Sequence variants of a minibinder against an NAD(P)-binding domain-containing protein

The target is an NAD(P)-binding domain-containing protein from Enterobacterales.

Target sequence, possibly a single domain: MKRIGVLGVDALSEKLIAGFFQAETGAQVFLSPANSERAQRLARKFPCWTLDNHQAVIDEADVIIISVNPDTLNELARGVRLRDSHTLISLVPGIQSRTLREIFQPANCVRLRLAYSDGINQSAVILTAADEEIQRLFASLGPLLVAADESDFDSTTGGPV

Starting binder sequence: SLKAKMDRLFEKNGVKDEKVRKALDALAKSYLSGLGVTDYSRADRKIKRDEDGNYSLIVKVRN

Predicted structure:
């Protein structure tokens, strides 16, 4: 069973959170900050917890999900401390896992995109390479694609800036 | 064609569920199209089945 923390809830991470509960994964979900409108709405709808600050969530979780604007990534990182037991899942476009590892060391870092498939009218997950447990977690949400090389991960519009 | 290549991959890996086949076909097409890949021989594809019976597609595009 995975303990999942989400640092700031936006439209993309809200979809993942809803997915974890709708797929009945048994995941325990912690959201920060507690004063977030989206976090409060999710906690009313699903059995997840809201915590006052990001570090409180990090301390409870094994898997940390971020979906912030690239411009604010360094500020987020300065306010938190991850451990080598953490896996960071980044939805942030255009930031390579190497850069994430430098910023959030010593956490293991994985990139994630949500893709919409018109052919099956369903959201799908695309990951950079991750360990088996992370792949299983996201494969339970629906179709999963793993990009074996991170250079394959970025779209033509999502390349490095 | 990508469909022909995916059908061979499904046969090799014993993937018989048509909903799964359709989902993985659509995902592969969407992903490779987004990268601008039109020569599908450049994309190595592998199917994995986890302990829970979920399928995933692993893709590597050759340069």
């Amino acid at each position: 069973m995975k303990r999942i923390g989400v640092l700031g809830v936006d439209a993309l991470s809200e979809k993942l959170i809803a997915g974890f509960f709708q797929a009945e994964t048994g995941a325990q979900v912690f959201l920060s900050p507690a004063n977030s409108e989206r976090a409060q709405r999710l906690a009313r709808k699903f059995p997840c917890w809201t915590l006052d600050n990001h570090q409180a969530v990090i301390d409870e979780a094994d898997v940390i999900i971020i979906s912030v604007n690239p411009d604010t990534l360094n500020e987020l990182a300065r306010g938190v401390r991850l451990r080598d037991s953490h896996t960071l899942i980044s939805l942030v476009p255009g930031i390579q896992s190497r850069t994430l590892r430098e910023i959030f060391q010593p956490a293991n870092c994985v990139r994630l995109r949500l893709a919409y498939s018109d052919g099956i009218n369903q959201s799908a997950v695309i990951l950079t390479a991750a360990d088996e447990e992370i792949q299983r977690l996201f494969a339970s949400l629906g179709p999963l694609l793993v990009a074996a090389d991170e250079s394959d991960f970025d779209s033509t519009t999502g390349g490095p800036v | 064609s990508l469909k022909a290549k995916m059908d061979r991959l499904f046969e090799k890996n014993g993937v018989k569920d048509e909903k799964v086949r359709k989902a993985l076909d659509a995902l592969a097409k969407s992903y490779l199209s987004g990268l601008g890949v039109t020569d599908y021989s450049r994309a190595d594809r592998k199917i994995k089945r986890d302990e829970d019976g979920n399928y995933s597609l692993i893709v590597k595009v050759r340069n």

All structures and binding outcomes described here are computational predictions, not measurements.

The first candidate changes G to L at position 34, in the binder's second helix, where glycine only grazes target S155 and T156. It is predicted to bind worse than the starting design. The model cannot place this variant reliably, so contacts offer no explanation.

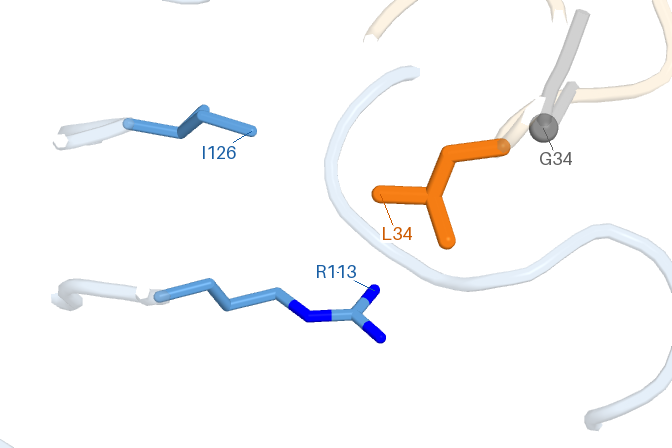
G to L at position 34, with the old residue in gray, the new one in orange and target R113 and I126 in blue. Here and below, any dashes link polar atoms that lie close in one sampled model; the text goes by what most predictions agree on, which may be fewer bonds.

E to R at position 51 alters a binder loop residue that forms a salt bridge with target R136. The mutation is predicted to boost binding, and this candidate becomes the current lead. The arginine pairs with target E133 and lies against R136, which suggests that the new contacts outweigh the repulsion between neighboring positive charges.

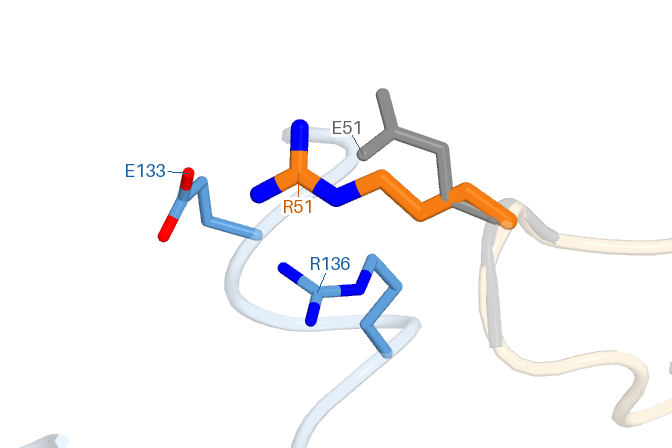
E to R at position 51, with target E133 and R136.

In the binder's second strand, V to Y at position 61 replaces a valine that touches target D152 and hydrogen bonds to it through the backbone. This candidate is predicted to bind worse than the current lead. The tyrosine loses those contacts and only brushes target D149, although binder Y31 gains a hydrogen bond to the D149 backbone. The ring may be too bulky to sit as valine does.

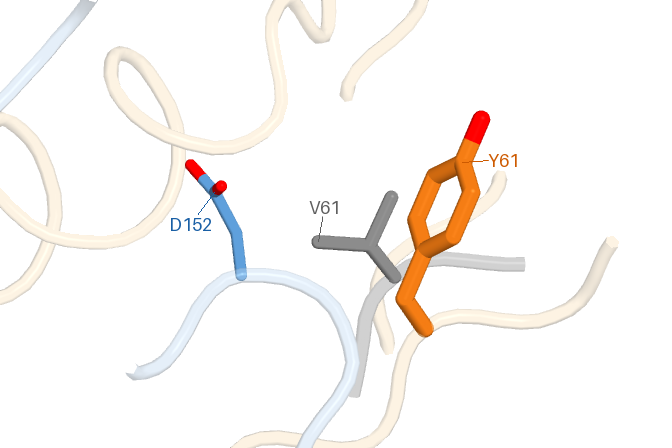
V to Y at position 61, beside target D152.

L to Y at position 57 falls where the same strand forms backbone hydrogen bonds with target L144 and V146. It is predicted to diminish binding sharply. No dependable bound structure emerges, so disruption of the strand pairing by the larger ring is only a conjecture.

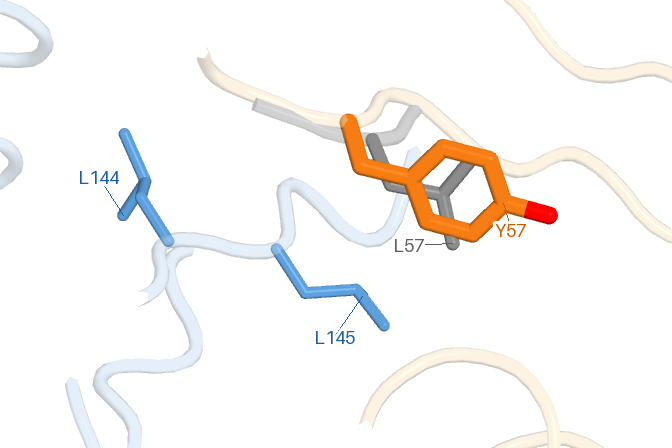
L to Y at position 57, with target L144 and L145.

The next candidate changes S to A at position 56, where serine rests against target L144. It is predicted to bind better and becomes the current lead, retaining R51. Alanine keeps the same contact, and its nonpolar methyl group probably suits the leucine better than a hydroxyl does.

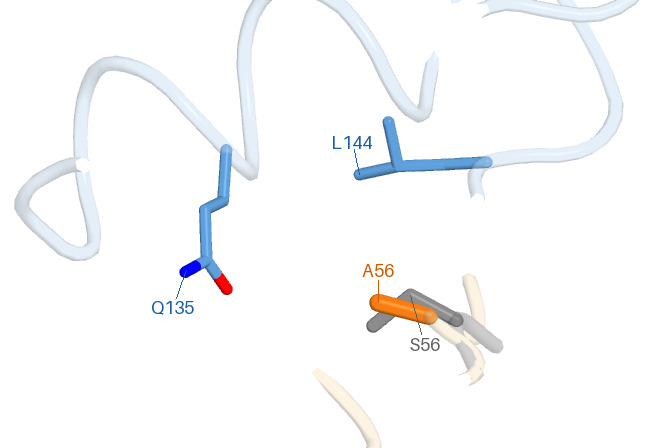
S to A at position 56, with target Q135 and L144.

L to R at position 35 replaces a second-helix leucine lying against target D152 and S155. The result is predicted to bind worse. Arginine forms a salt bridge with target D149, hydrogen bonds to the S151 backbone and touches S151 and D152. Binder V61, however, loses its hold on target D152, a cost that may exceed these gains.

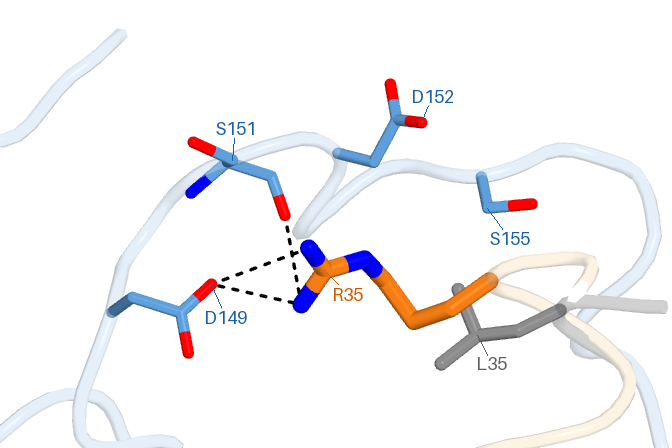
L to R at position 35, among target D149, S151, D152 and S155.

L to D at position 35 exchanges that same leucine, beside target D152 and S155, for an acid. This candidate is predicted to bind far worse. The aspartate touches target G158 instead, and binder V61 loses its hydrogen bond to target D152, while binder L57 gains contact with target L145. Repulsion from D152 plausibly shifts the binder.

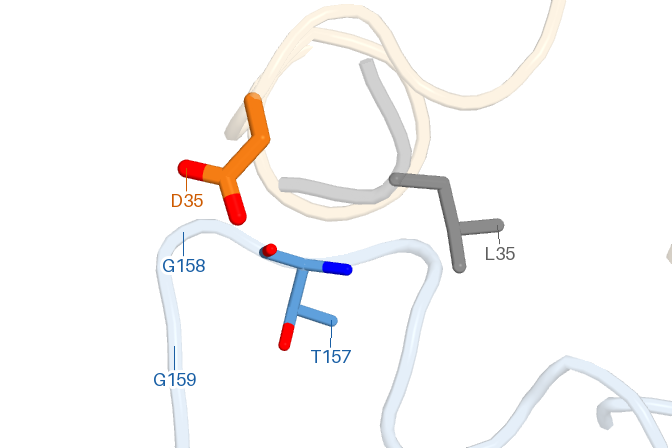
L to D at position 35, with the old binder overlaid on the new pose near target T157, G158 and G159.

L to K at position 27 affects a helix residue nestled against target A124, P143, L144 and L145. The mutation is predicted to diminish binding greatly. Lysine retains only P143, probably because its charge is poorly suited to this nonpolar patch. New contacts from binder L24 to target P143, and between the backbones of binder Y55 and target L144, do not appear to compensate.

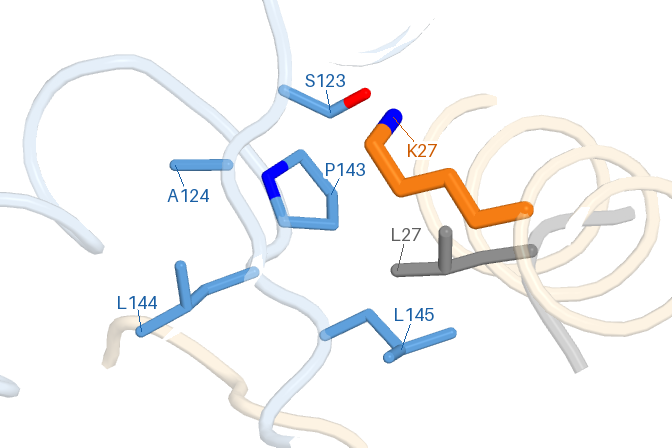
L to K at position 27, with target S123, A124 and P143 through L145.

In the binder's first strand, D to A at position 50 removes an acidic group that sits against target R136. The candidate is predicted to bind worse. Alanine still touches R136, but the salt bridges from binder R51 to target E133 and from binder D52 to target R136 disappear. The aspartate may help position the adjoining loop.

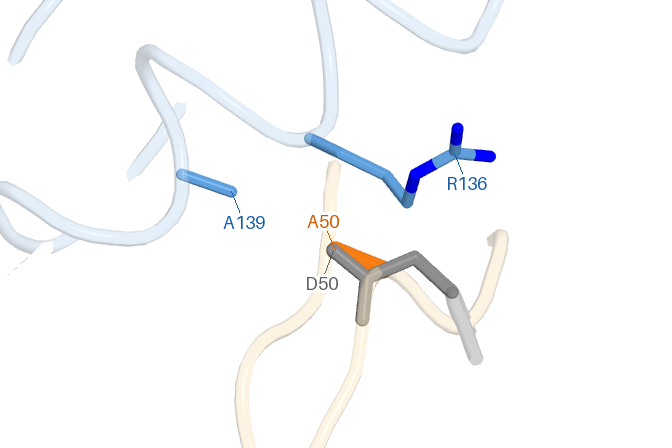
D to A at position 50, with target R136 and A139.

L to Y at position 57 is now tried with A56 present, again where the binder backbone pairs with target L144 and V146. As before, it is predicted to bind far worse, and the modelled complex is too uncertain to show why.

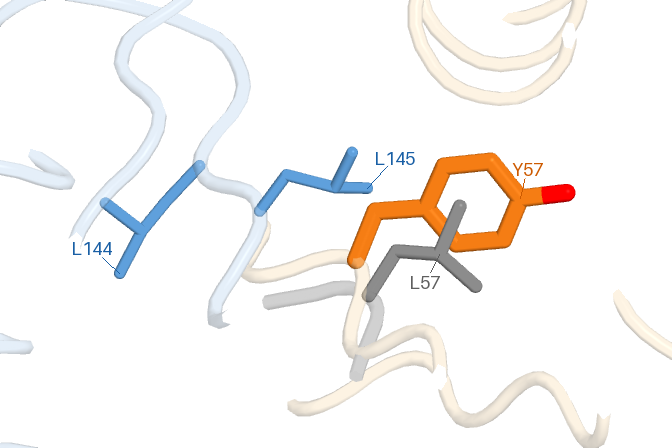
L to Y at position 57, near target L144 and L145.

D to L at position 52 replaces the loop aspartate that rests on target R136 and forms a salt bridge with it. This is predicted to diminish binding substantially. Leucine finds no lasting partner, and binder R51 loses both its bridge to target E133 and its packing against R136. The charge pair at position 52 probably helps anchor the loop.

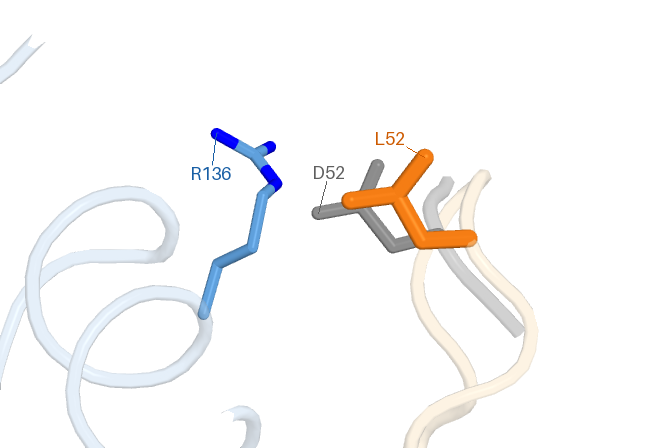
D to L at position 52, beside target R136.

L to Y at position 24 changes a second-helix residue that has only glancing contact with target L144. Predicted to bind far better, this candidate becomes the current lead, keeping R51 and A56. Tyrosine lies against target P143 and hydrogen bonds to the L144 backbone. These gains apparently outweigh the contacts that binder A23, L27 and D50 lose with target P143, L144 and R136, respectively.

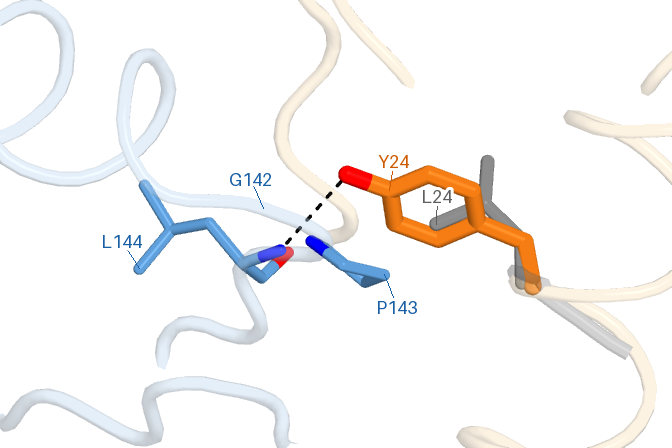
L to Y at position 24, with target G142, P143 and L144.

K to I at position 48 replaces a first-strand lysine that scarcely reaches target E132 and Q135. Predicted binding is essentially unchanged, and the current lead keeps its lysine. Isoleucine merely skims Q135, consistent with a peripheral position.

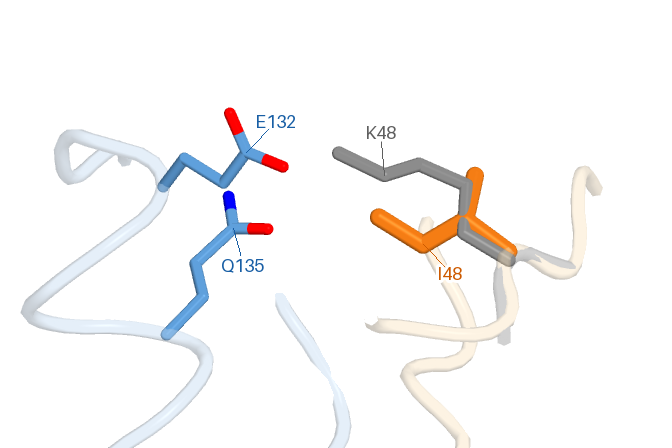
K to I at position 48, with target E132 and Q135.

A to F at position 23 enlarges a helix residue that now touches target I120. The candidate is predicted to bind worse. Phenylalanine keeps I120 and adds target Q122 and P143, so the contacts do not account for the decline.

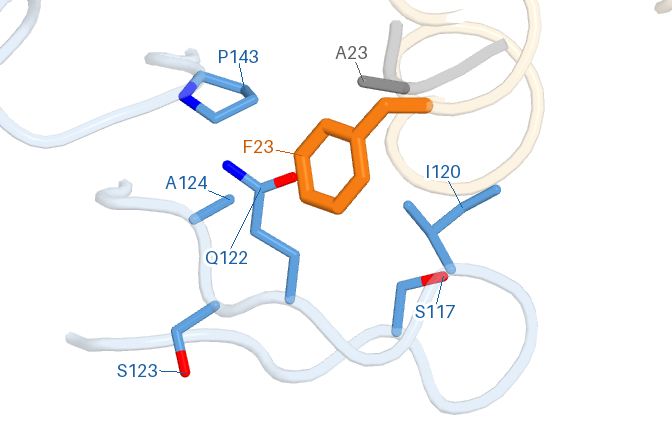
A to F at position 23, among target residues including I120, Q122 and P143.

D to W at position 52 puts an aromatic residue in place of the aspartate paired with target R136. The mutation is predicted to diminish binding. Tryptophan touches target E132 and R136 but cannot form the salt bridge, and binder R51 no longer lies against R136. The ring's contacts may explain why the penalty is milder than with leucine.

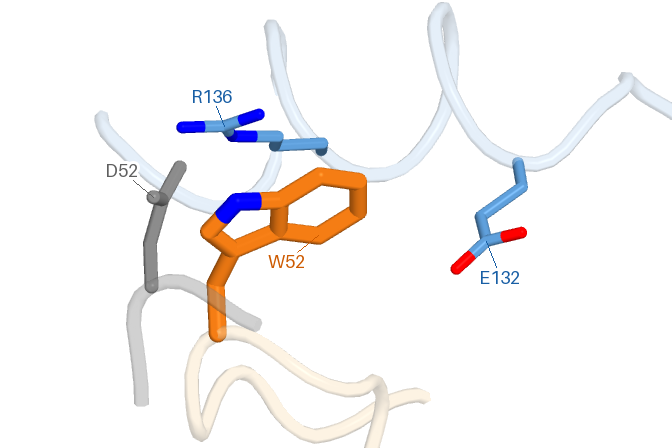
D to W at position 52, with target E132 and R136.

Y to F at position 24 removes the hydroxyl from the tyrosine that contacts target P143 and bonds to the L144 backbone. This candidate is predicted to bind far worse. The ring still meets P143, but the hydrogen bond is gone. Binder A23 and D50 regain their earlier contacts, while binder K60 parts from target D149. Since only the hydroxyl differs, its hydrogen bond probably supplies much of tyrosine's advantage over both phenylalanine and leucine.

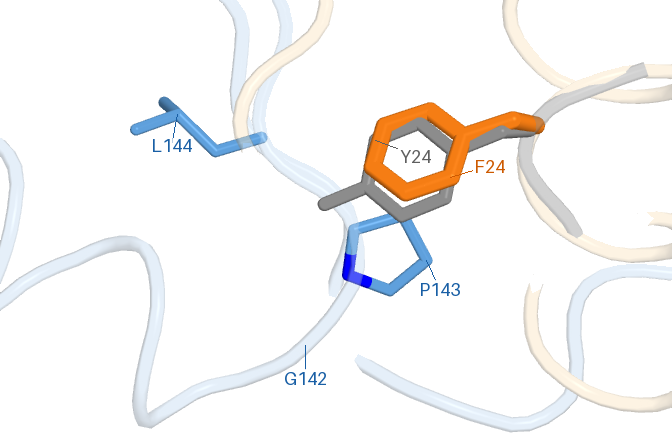
Y to F at position 24, with target G142, P143 and L144.

V to M at position 59 alters a second-strand residue that touches target L145 and pairs with the backbone of V146 and A148. It is predicted to bind about as well as the current lead and is not carried forward. Methionine preserves these interactions, as might be expected for bonds made by the backbone. Binder L57 gains contact with target L145, perhaps offsetting binder K60's separation from target A148 and D149.

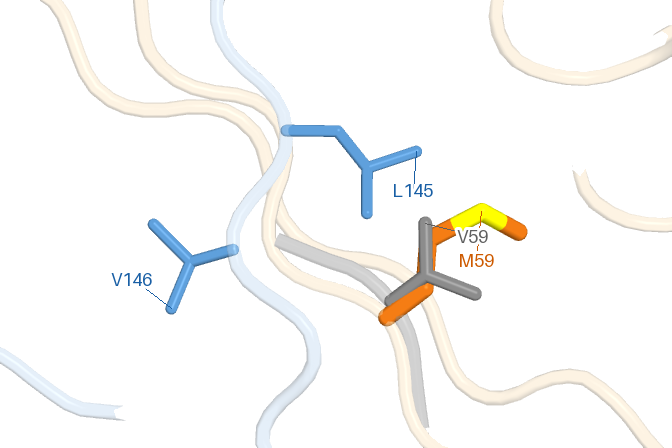
V to M at position 59, with target L145 and V146.

The best design overall combines L to Y at position 24, E to R at position 51 and S to A at position 56. It is predicted to bind far better than the starting design, and its interface is modelled with confidence.

Final binder sequence: SLKAKMDRLFEKNGVKDEKVRKAYDALAKSYLSGLGVTDYSRADRKIKRDRDGNYALIVKVRN

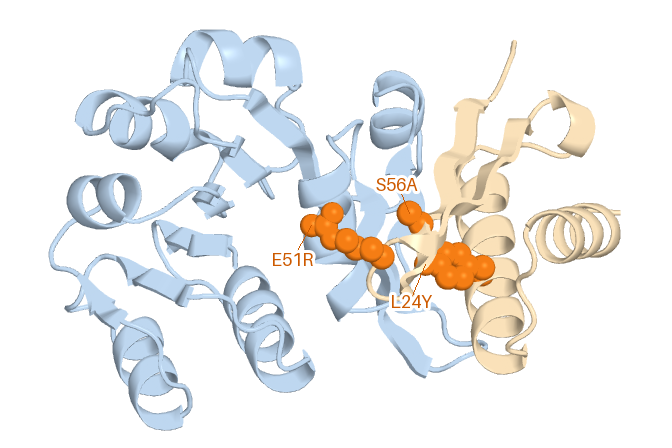
The final complex, with the target in pale blue, the binder in pale orange and the side chains that differ from the start as orange spheres.

Against this target, the predictions favor a binder strand whose backbone pairs with target L144, V146 and A148 through positions 57 and 59. Along it, they prefer a small nonpolar alanine at 56, leucine at 57 and a compact valine at 61, with either valine or methionine at 59. On the binder helix, they favor tyrosine at 24 for its hydrogen bond to the target backbone, leucine at 27 for the nonpolar patch around target P143 and L145, and leucine at 35. Binder Y31 also covers target I126 and L145, though no alternative is tested. Facing target E133 and R136, the preferred binder residues are arginine at 51 and aspartates at 50 and 52.

The predictions disfavor lysine at binder position 27, either charge at 35, loss of the hydroxyl at 24, nonpolar replacements at 50 and 52, and the bulkier residues tried at 23, 34, 57 and 61.